The target was a bacterial BolA family transcriptional regulator.

Target sequence: MNAIVDQVKETIENALPGATVHVLDPMNDGQHLQAFVISPVFEGVMLIKQHQMVMKPLKEAMAQAVHALGLKTFTPQKWNEEKSKYGF

Starting antibody Fv, numbered sequentially along each chain: VH: QVQLVQSGAEVKKPGSSVKVSCKASGYSRALLYINWVRQAPGQGLEYLGIIRPATGDTNYNEKFKGRVTITADKSTSTAYMELSSLRSEDTAVYYCARSFKPIDQDILIFDVWGQGTMVTVSS VL: DVVMTQSPLSLPVTLGQPASISCRSSQSLVNSEGNNVLYWFQQRPGQSPRRLIYQASNRYSGVPDRFSGSGSGTDFTLKISRVEAEDVGVYYCMQSLQLPHTFGQGTKLEIK

Co-folded model of the target and the binder:
């Protein structure tokens, strides 16, 4: 269980240096991962592009990996405004 | 590995209140909700209400007419359910149950239940 | 409130034989995303409920593959392909499309 969560987290961190990455496995089954990714590189970027910036490296690095990752992306400013909604 | 541990059994007099705790070991606060359900002896399951511990937001079954209050303490990873103005028909096992809402989906997925807390209301 | 109706309420089964439990809702359980928001729980004697099936047909991790869920809209079924002694207990369906969440009356499965 920890291996897939750690792999996803590390893959995103390597692709987006300086990003803050939280990866959760709420069902504890390695199949329903949820991720929050925070980076200044998302500033001025459309949401679909922000998601692609995360999903493309994951697909490339983990070829048989997560098909349906739950994902939210944030700038650091937006994260500071909203993180309490998720218990951060 | 997630476990919900509830407080011990209680015996109460009519008209009093009871507060049951539910502590989540291995607790992850994001995306999670705590639900409260009761079961009278020999009967089925009855829903009481829900809290989102991250925000404190709650929703209650109107059947209880404001007698139920659900709270959460994030520092101790514990949710509480208080039922006031107790009657003999409130005698039941009270359960907490954890559920999870996937990002951008309008569903709740239930995963683990606490062991239950017997509350007996008698003169 | 959404009314959930289970049948049968009592289900004696010979060990090793199949079992089938029906759950009907007073209104469709399909949400705006097309998902059937219907769950099955198992409560063994003296224990708290435990998860079996989510979204009508998906088994949780650790649930034996002899358990299966099917159905959509208002009619749902839980099947056990070969009943084992450990399957004794009460089975509940629950909707979580709207609050309050509501349960079926329960189906007591017994080995005869």
């Amino acid at each position: 269980m920890n291996a897939i969560v750690d792999q996803v987290k590390e893959t995103i961190e390597n692709a987006l240096p300086g990003a803050t990455v939280h990866v959760l496995d709420p069902m504890n089954d390695g199949q329903h991962l949820q991720a929050f990714v925070i980076s200044p590189v998302f500033e001025g970027v459309m949401l679909i592009k922000q998601h692609q910036m995360v999903m493309k490296p994951l697909k490339e690095a983990m070829a048989q990996a997560v098909h349906a990752l739950g994902l939210k992306t944030f700038t650091p400013q937006k994260w500071n405004e909203e993180k309490s909604k998720y218990g951060f | 590995q997630v476990q919900l541990v509830q407080s011990g059994a209680e015996v109460k007099k009519p008209g009093s209140s009871v507060k049951v705790s539910c502590k989540a070991s291995g607790y992850s606060r994001a995306l999670l909700y705590i639900n409260w359900v009761r079961q009278a002896p020999g009967q089925g399951l009855e829903y009481l209400g829900i809290i989102r511990p991250a925000t404190g937001d709650t929703n209650y079954n109107e059947k209880f007419k404001g007698r139920v209050t659900i709270t959460a303490d994030k520092s101790t990873s514990t949710a509480y359910m208080e039922l006031s103005s107790l009657r003999s028909e409130d005698t039941a096992v009270y359960y907490c149950a954890r559920s999870f809402k996937p990002i951008d989906q309008d569903i709740l997925i239930f995963d683990v239940w606490g062991q239950g807390t017997m509350v007996t209301v008698s003169s | 409130d959404v009314v959930m109706t289970q049948s049968p309420l009592s289900l004696p089964v010979t060990l090793g034989q199949p079992a089938s439990i029906s759950c009907r809702s007073s209104q469709s359980l399909v949400n705006s995303e097309g998902n059937n928001v219907l769950y099955w729980f198992q409560q063994r004697p003296g224990q708290s409920p435990r998860r079996l099936i989510y979204q009508a047909s998906n088994r949780y991790s650790g649930v034996p593959d002899r358990f299966s869920g099917s159905g959509s809209g208002t009619d749902f079924t839980l099947k056990i392909s070969r009943v084992e002694a450990e399957d004794v207990g009460v089975y509940y369906c629950m909707q979580s499309l709207q609050l309050p969440h509501t349960f079926g009356q329960g189906t007591k499965l017994e080995i005869k």

All structures and binding changes described here were predicted by computation, and none was confirmed by measurement.

## Candidate 1

With heavy R29->I and heavy R52->F, predicted binding held about steady, and the starting design remained the reference. Heavy R52 had hydrogen-bonded to the backbone of target K85, whereas phenylalanine lay against target K85 and Y86. Heavy I29 only grazed the target, and heavy A30 and A54 stopped packing against target Y86. The new packing may have offset the losses.

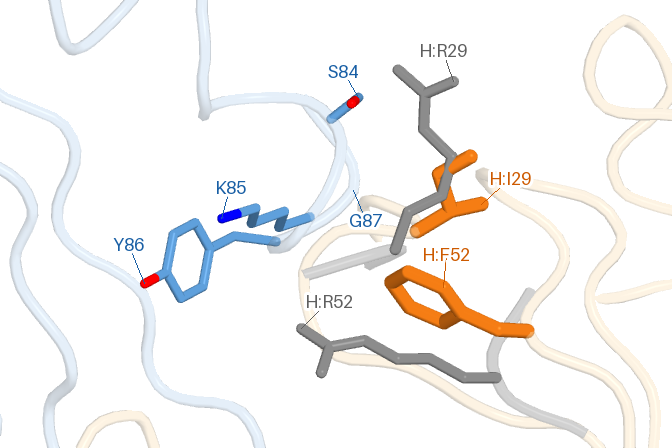
Heavy R52->F and R29->I are shown with old side chains in gray, new ones in orange and target S84 to G87 in blue. Here and below, any dashes link polar atoms that lie close in one sampled model; the text follows the consensus of the predictions, so the two can differ.

## Candidate 2

Once heavy A30->G and light Y54->H were in the sequence, computed affinity was essentially unchanged, and neither was kept. Glycine gave up alanine's packing against target F36, Y86 and F88 but preserved the main-chain hydrogen bond to Y86. Light H54 lost the tyrosine's contact with target M27 and its hydrogen bond to target H32. New contacts, from heavy L31 to target Y86 and heavy F100 to target H32, perhaps compensated.

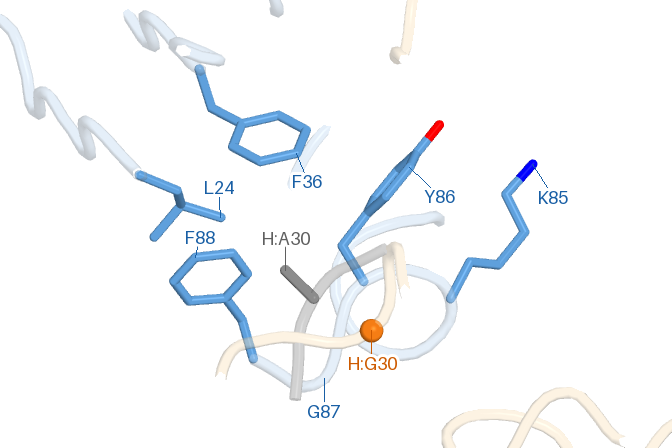
Heavy A30->G is shown with target F36, Y86 and F88.

## Candidate 3

This candidate carried heavy T55->Y and light Y60->F, which were predicted to hurt binding badly. In the reference, heavy T55 rested against target K85 and light Y60 against target M27. The variant could not be placed reliably on the target, so the effects of adding a bulky ring and removing a hydroxyl could not be traced.

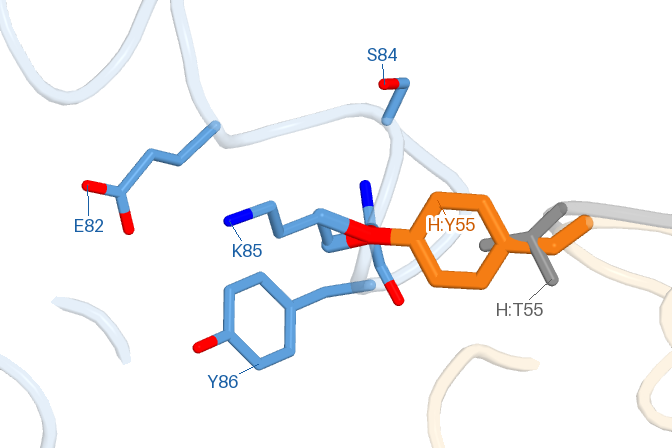
Heavy T55->Y is shown with target E82, S84, K85 and Y86.

## Candidate 4

Here heavy F100->V and light Y54->H lowered modelled binding, and no dependable complex emerged. Heavy F100, in CDR-H3, had covered target P26 and M27. Because the light substitution had been tolerated in candidate 2, suspicion fell on valine, which was probably too short to replace a ring on this nonpolar loop.

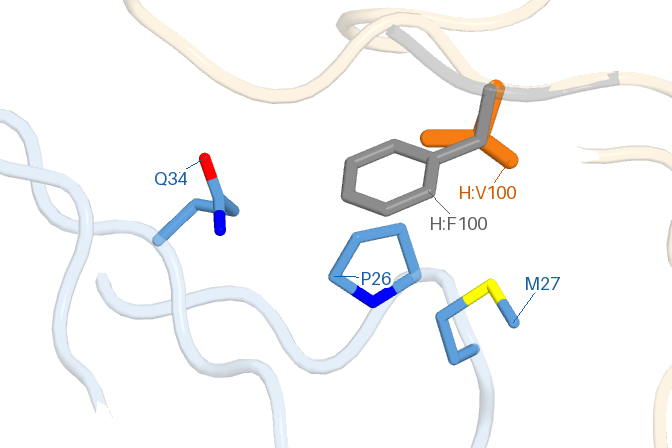
Heavy F100->V is shown with target P26, M27 and Q34.

## Candidate 5

Swapped into the reference, heavy R29->Y and heavy A54->R impaired predicted binding. Heavy R29 had only brushed target Y86 and G87, while heavy A54 sat against Y86. A long, charged arginine may have fitted poorly where a methyl group had been, although the variant's placement was too uncertain to show this.

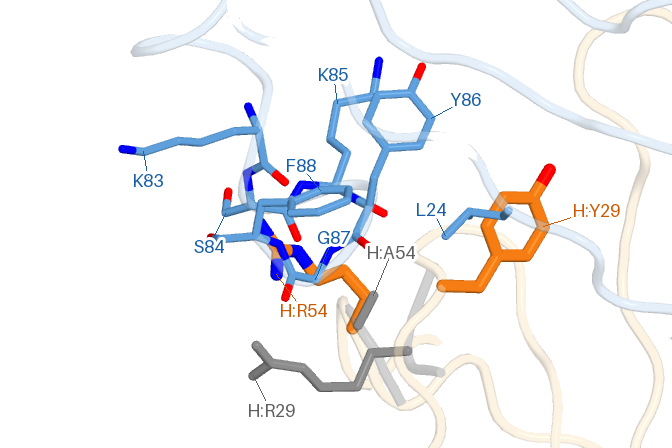
Heavy A54->R and R29->Y are laid onto the reference pose, near target K85, Y86 and G87.

## Candidate 6

The variant with heavy T55->S and light L99->T showed much poorer computed binding and had no well-defined position on the target. Heavy T55 had touched target K85, whereas light L99 had no lasting target contact. Losing threonine's methyl group might have loosened packing on the lysine, but an indirect effect of the light substitution was also possible.

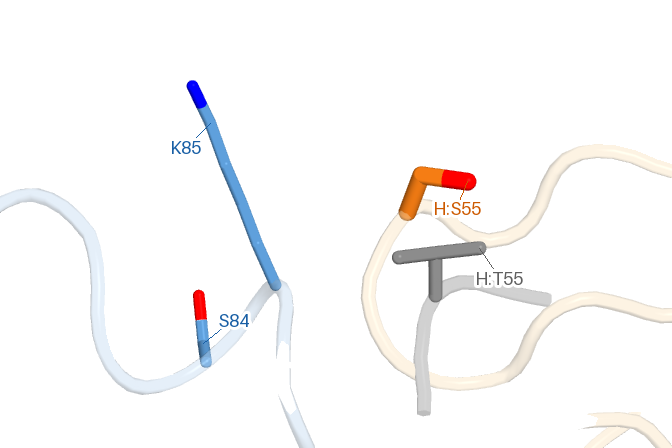
Heavy T55->S is shown with target S84 and K85.

## Candidate 7

With heavy L31->M and light S61->D, predicted binding weakened. Heavy L31 had lain on the target strand residues Q34 and F36; methionine kept Q34 but exchanged F36 for L24. Light position 61 lost a glancing contact with target D29, and heavy A54 left target Y86. Poorer cover of the aromatic residues, or repulsion between the two aspartates, could have been responsible.

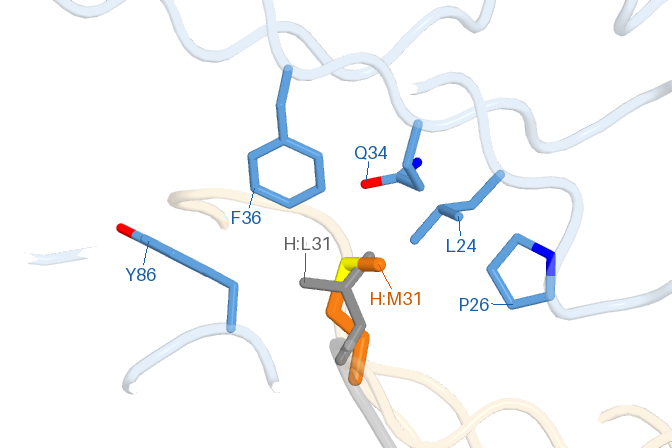
Heavy L31->M is shown with target L24, Q34 and F36.

## Candidate 8

Once heavy A30->H and heavy F100->W were in place, predicted affinity was much higher, and this candidate became the reference. Tryptophan retained the phenylalanine's contacts with target P26 and M27 and extended to target H32 and Q34. Histidine packed against target L24 and F88, where alanine had met F36, Y86 and F88, and it still hydrogen-bonded to the Y86 backbone.

Heavy L31 gained contact with target Y86 as heavy A54 lost it, and light Y54 left target M27. The larger side chains plausibly covered more surface, with the indole spanning loop and strand, but neither substitution was tested alone.

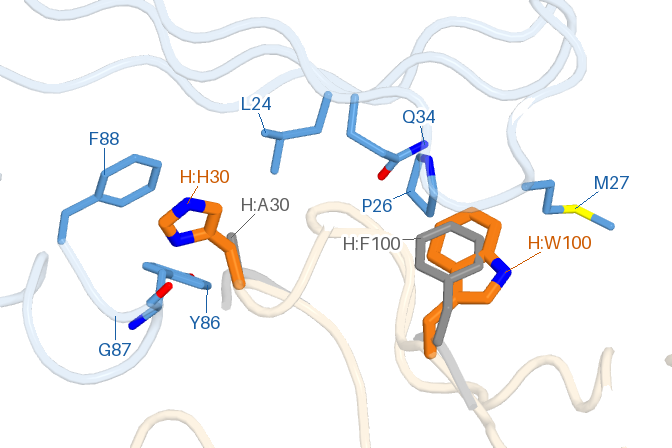
Heavy A30->H and F100->W are shown with target L24, P26, M27, Q34, Y86 and F88.

## Candidate 9

Next came heavy L31->D and heavy W100->L, which were predicted to hurt binding severely. No reliable complex was obtained. In the new reference, heavy L31 touched target L24, Q34, F36 and Y86, a largely nonpolar patch where burying a carboxylate would be costly. Leucine was also unlikely to match the reach of heavy W100 across target P26, M27, H32 and Q34.

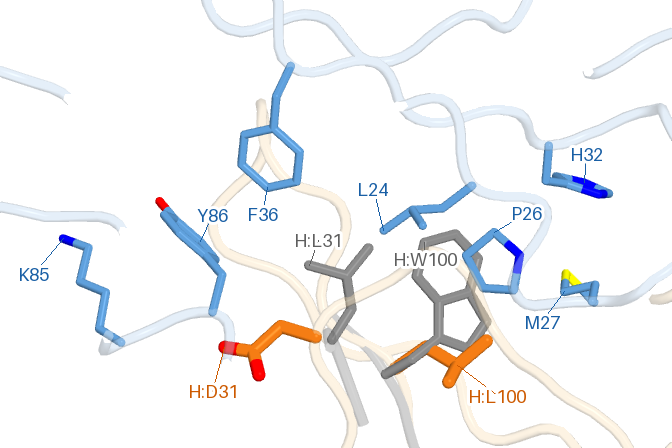
Heavy L31->D and W100->L are laid onto the reference pose, near target L24, P26, M27 and F36.

## Candidate 10

Here heavy R29->T and heavy R98->W lowered computed binding. Both arginines had hydrogen-bonded to the target backbone, heavy R29 at G87 and heavy R98 at P26. Threonine made no persistent contact, and tryptophan simply leaned on target P26. That packing apparently did not repay the loss of the polar bonds.

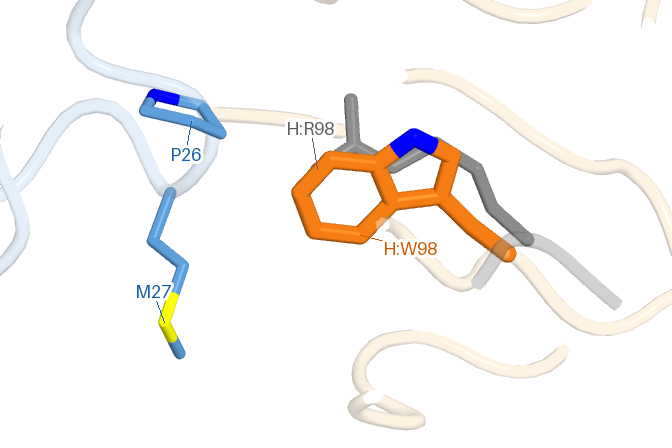
Heavy R98->W is shown with target P26 and M27.

## Candidate 11

Introduced into the reference, heavy R29->D and heavy K101->L greatly impaired modelled binding and left the docking uncertain. An aspartate side chain could not have donated arginine's hydrogen bond to the backbone of target G87. Heavy K101 had made no consistent target contact, so any contribution from it was probably indirect, through charge or loop shape.

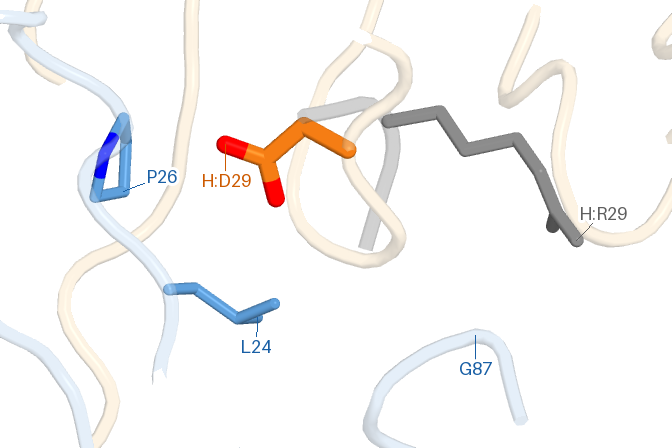
Heavy R29->D is shown with target L24, P26 and G87.

## Candidate 12

The variant with heavy H30->A and heavy P102->M showed far poorer predicted binding, without a trustworthy structure. Alanine removed the ring that had met target L24 and F88. Heavy P102 had scarcely reached target Q34, but its rigidity may have shaped CDR-H3. Since the starting design had docked with heavy A30, the reversion alone seemed an incomplete explanation.

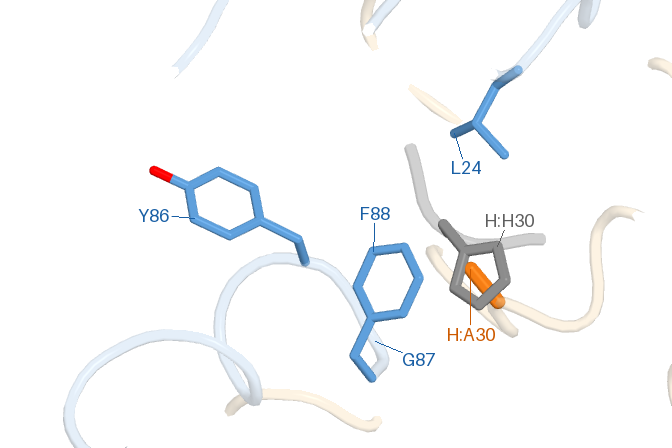
Heavy H30->A is shown with target L24, Y86 and F88.

## Candidate 13

With heavy R29->F and heavy H30->P, computed binding weakened sharply, and the complex was poorly defined. Phenylalanine had no side-chain donor to replace arginine's bond to target G87. Proline probably disturbed both the CDR-H1 backbone and the contacts histidine had made with target L24, Y86 and F88.

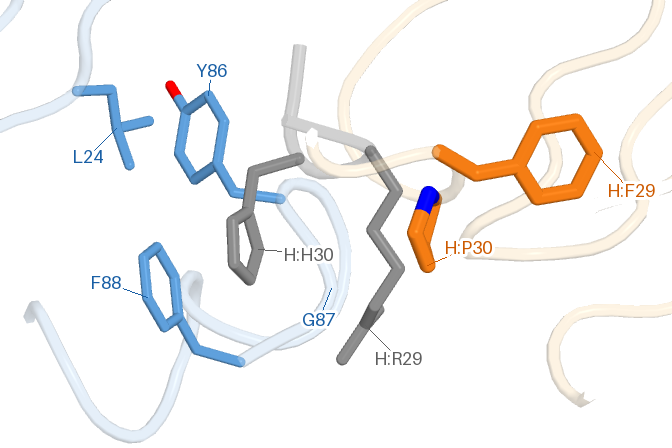
Heavy H30->P and R29->F are laid onto the reference pose, near target L24, Y86, G87 and F88.

## Candidate 14

Once heavy R98->Y and heavy D104->Q were introduced, expected affinity was lower. Tyrosine preserved the hydrogen bond to the backbone of target P26. Glutamine traded aspartate's contact with target G70 for packing and a backbone hydrogen bond at target L71, while heavy I103 lost its packing against target Q34. These exchanges did not clearly explain the decline.

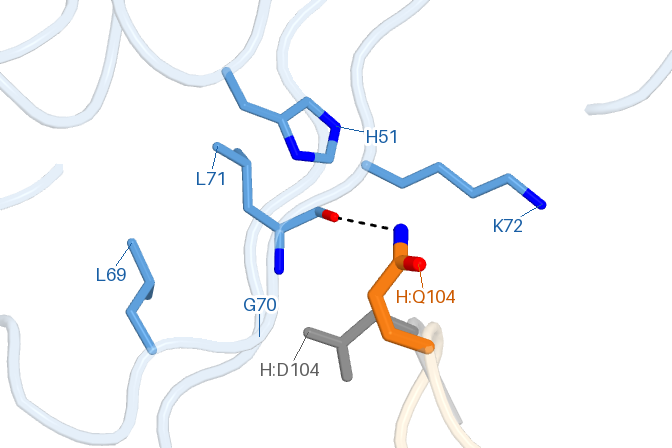
Heavy D104->Q is shown with target G70, L71 and K72.

## Candidate 15

This candidate combined heavy R52->Q with heavy W100->G, and the pair was predicted to hurt binding greatly. No credible placement was found. Glycine removed the whole side chain that had spanned target P26, M27, H32 and Q34, which was the likelier cause. The shorter glutamine may also have missed the backbone of target K85, though losing that bond had been tolerated in candidate 1.

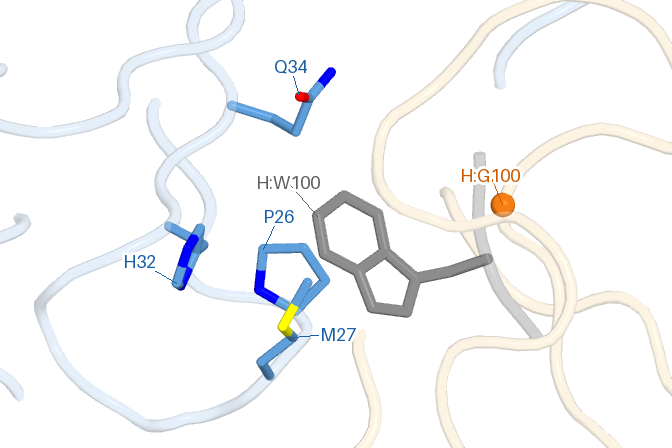
Heavy W100->G is shown with target P26, M27, H32 and Q34.

## Candidate 16

Here heavy R29->N and heavy R98->L lowered predicted binding steeply, leaving the arrangement of the complex unresolved. As in candidate 10, the arginines bonded to target G87 and P26 were both removed. Asparagine may have been too short to reach the first, and leucine's side chain could not hydrogen-bond to the second.

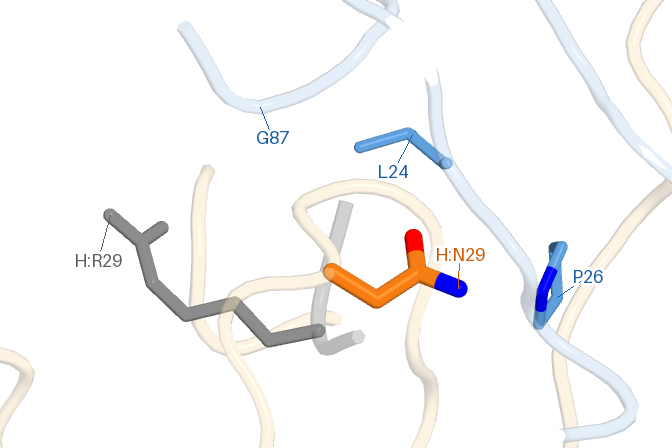
Heavy R29->N is shown with target L24, P26 and G87.

## Candidate 17

Swapped into the reference, heavy R29->Y and heavy R98->K boosted predicted binding, and both were carried forward in a new reference. Tyrosine kept the hydrogen bond to the backbone of target G87 and added packing against that residue. Lysine preserved both the positive charge and the bond to the backbone of target P26.

Added packing with both bonds intact was a plausible explanation. However, heavy Y29 had also appeared in the unsuccessful candidate 5, beside heavy R54 and in an earlier background, so it could not be credited alone.

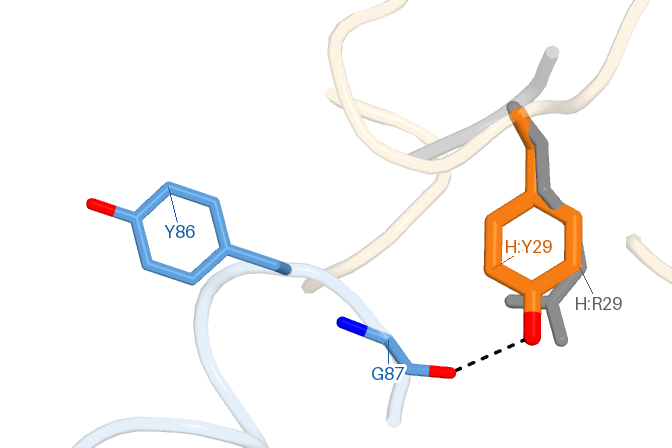
Heavy R29->Y is shown with target Y86 and G87.

## Candidate 18

The variant with heavy A54->K and heavy I103->L showed poorer modelled binding and was not kept. Leucine retained the backbone hydrogen bond to target Q34 and packing on target Q34, A35, F36 and K72, but it lost G70 and L71 while gaining Y86. Lysine met target G87, whereas alanine in this reference lay on Y86. Heavy Y29 and D104 also lost their packing on target G87 and G70, respectively. Altered branching at heavy 103 and crowding from heavy 54 may both have contributed.

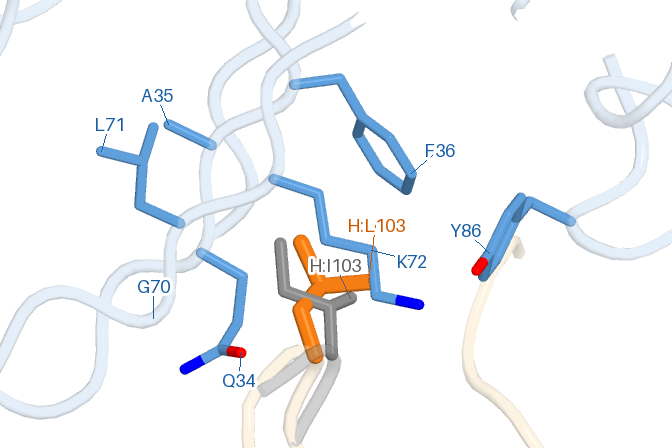
Heavy I103->L is shown with target Q34, F36, G70, L71 and Y86.

## The resulting design and the target's preferences

The best design overall was candidate 17, which carried heavy R29->Y, A30->H, R98->K and F100->W with an unchanged light chain. It was predicted to bind far better than the starting design, and its interface was modelled with confidence.

Final sequence: VH: QVQLVQSGAEVKKPGSSVKVSCKASGYSYHLLYINWVRQAPGQGLEYLGIIRPATGDTNYNEKFKGRVTITADKSTSTAYMELSSLRSEDTAVYYCAKSWKPIDQDILIFDVWGQGTMVTVSS VL: DVVMTQSPLSLPVTLGQPASISCRSSQSLVNSEGNNVLYWFQQRPGQSPRRLIYQASNRYSGVPDRFSGSGSGTDFTLKISRVEAEDVGVYYCMQSLQLPHTFGQGTKLEIK

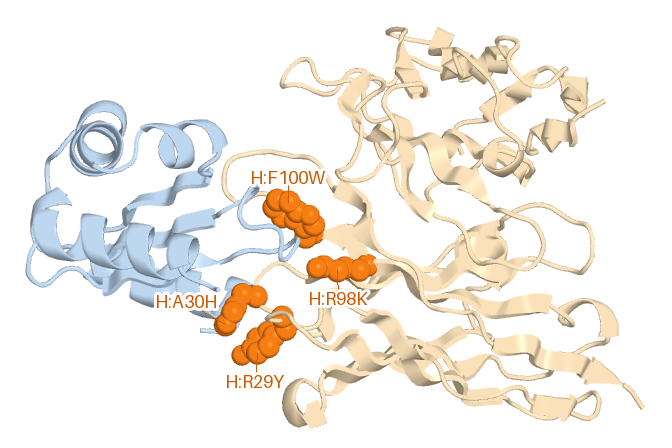
The whole final complex is shown with the target in pale blue, the binder in pale orange and the side chains that differ from the start as orange spheres.

The predictions favored an interface carried mainly by the heavy chain, although paired substitutions left each single-position preference an inference. In CDR-H3, they favored a broad aromatic at heavy 100, best tryptophan, over target P26, M27, H32 and Q34. Isoleucine at heavy 103 bridged the target strands around F36 and L71, and a long, positively charged donor at heavy 98 suited the backbone of target P26.

In CDR-H1, the favored residues were tyrosine at heavy 29 to bond to and cover target G87, histidine at heavy 30 against target L24 and F88, and leucine at heavy 31 on the adjoining nonpolar patch. Heavy R52, A54 and T55 gave support at target K85 and Y86, as did light Y60 at target M27.

The predictions argued against small or aliphatic residues at heavy 100, uncharged replacements at heavy 98, short polar residues at heavy 29, proline at heavy 30, a carboxylate at heavy 31 and long basic side chains at heavy 54. Even conservative substitutions at heavy 31, 55 and 103 appeared only in candidates that fared worse. The favored candidates added packing while keeping their hydrogen bonds to the target's backbone.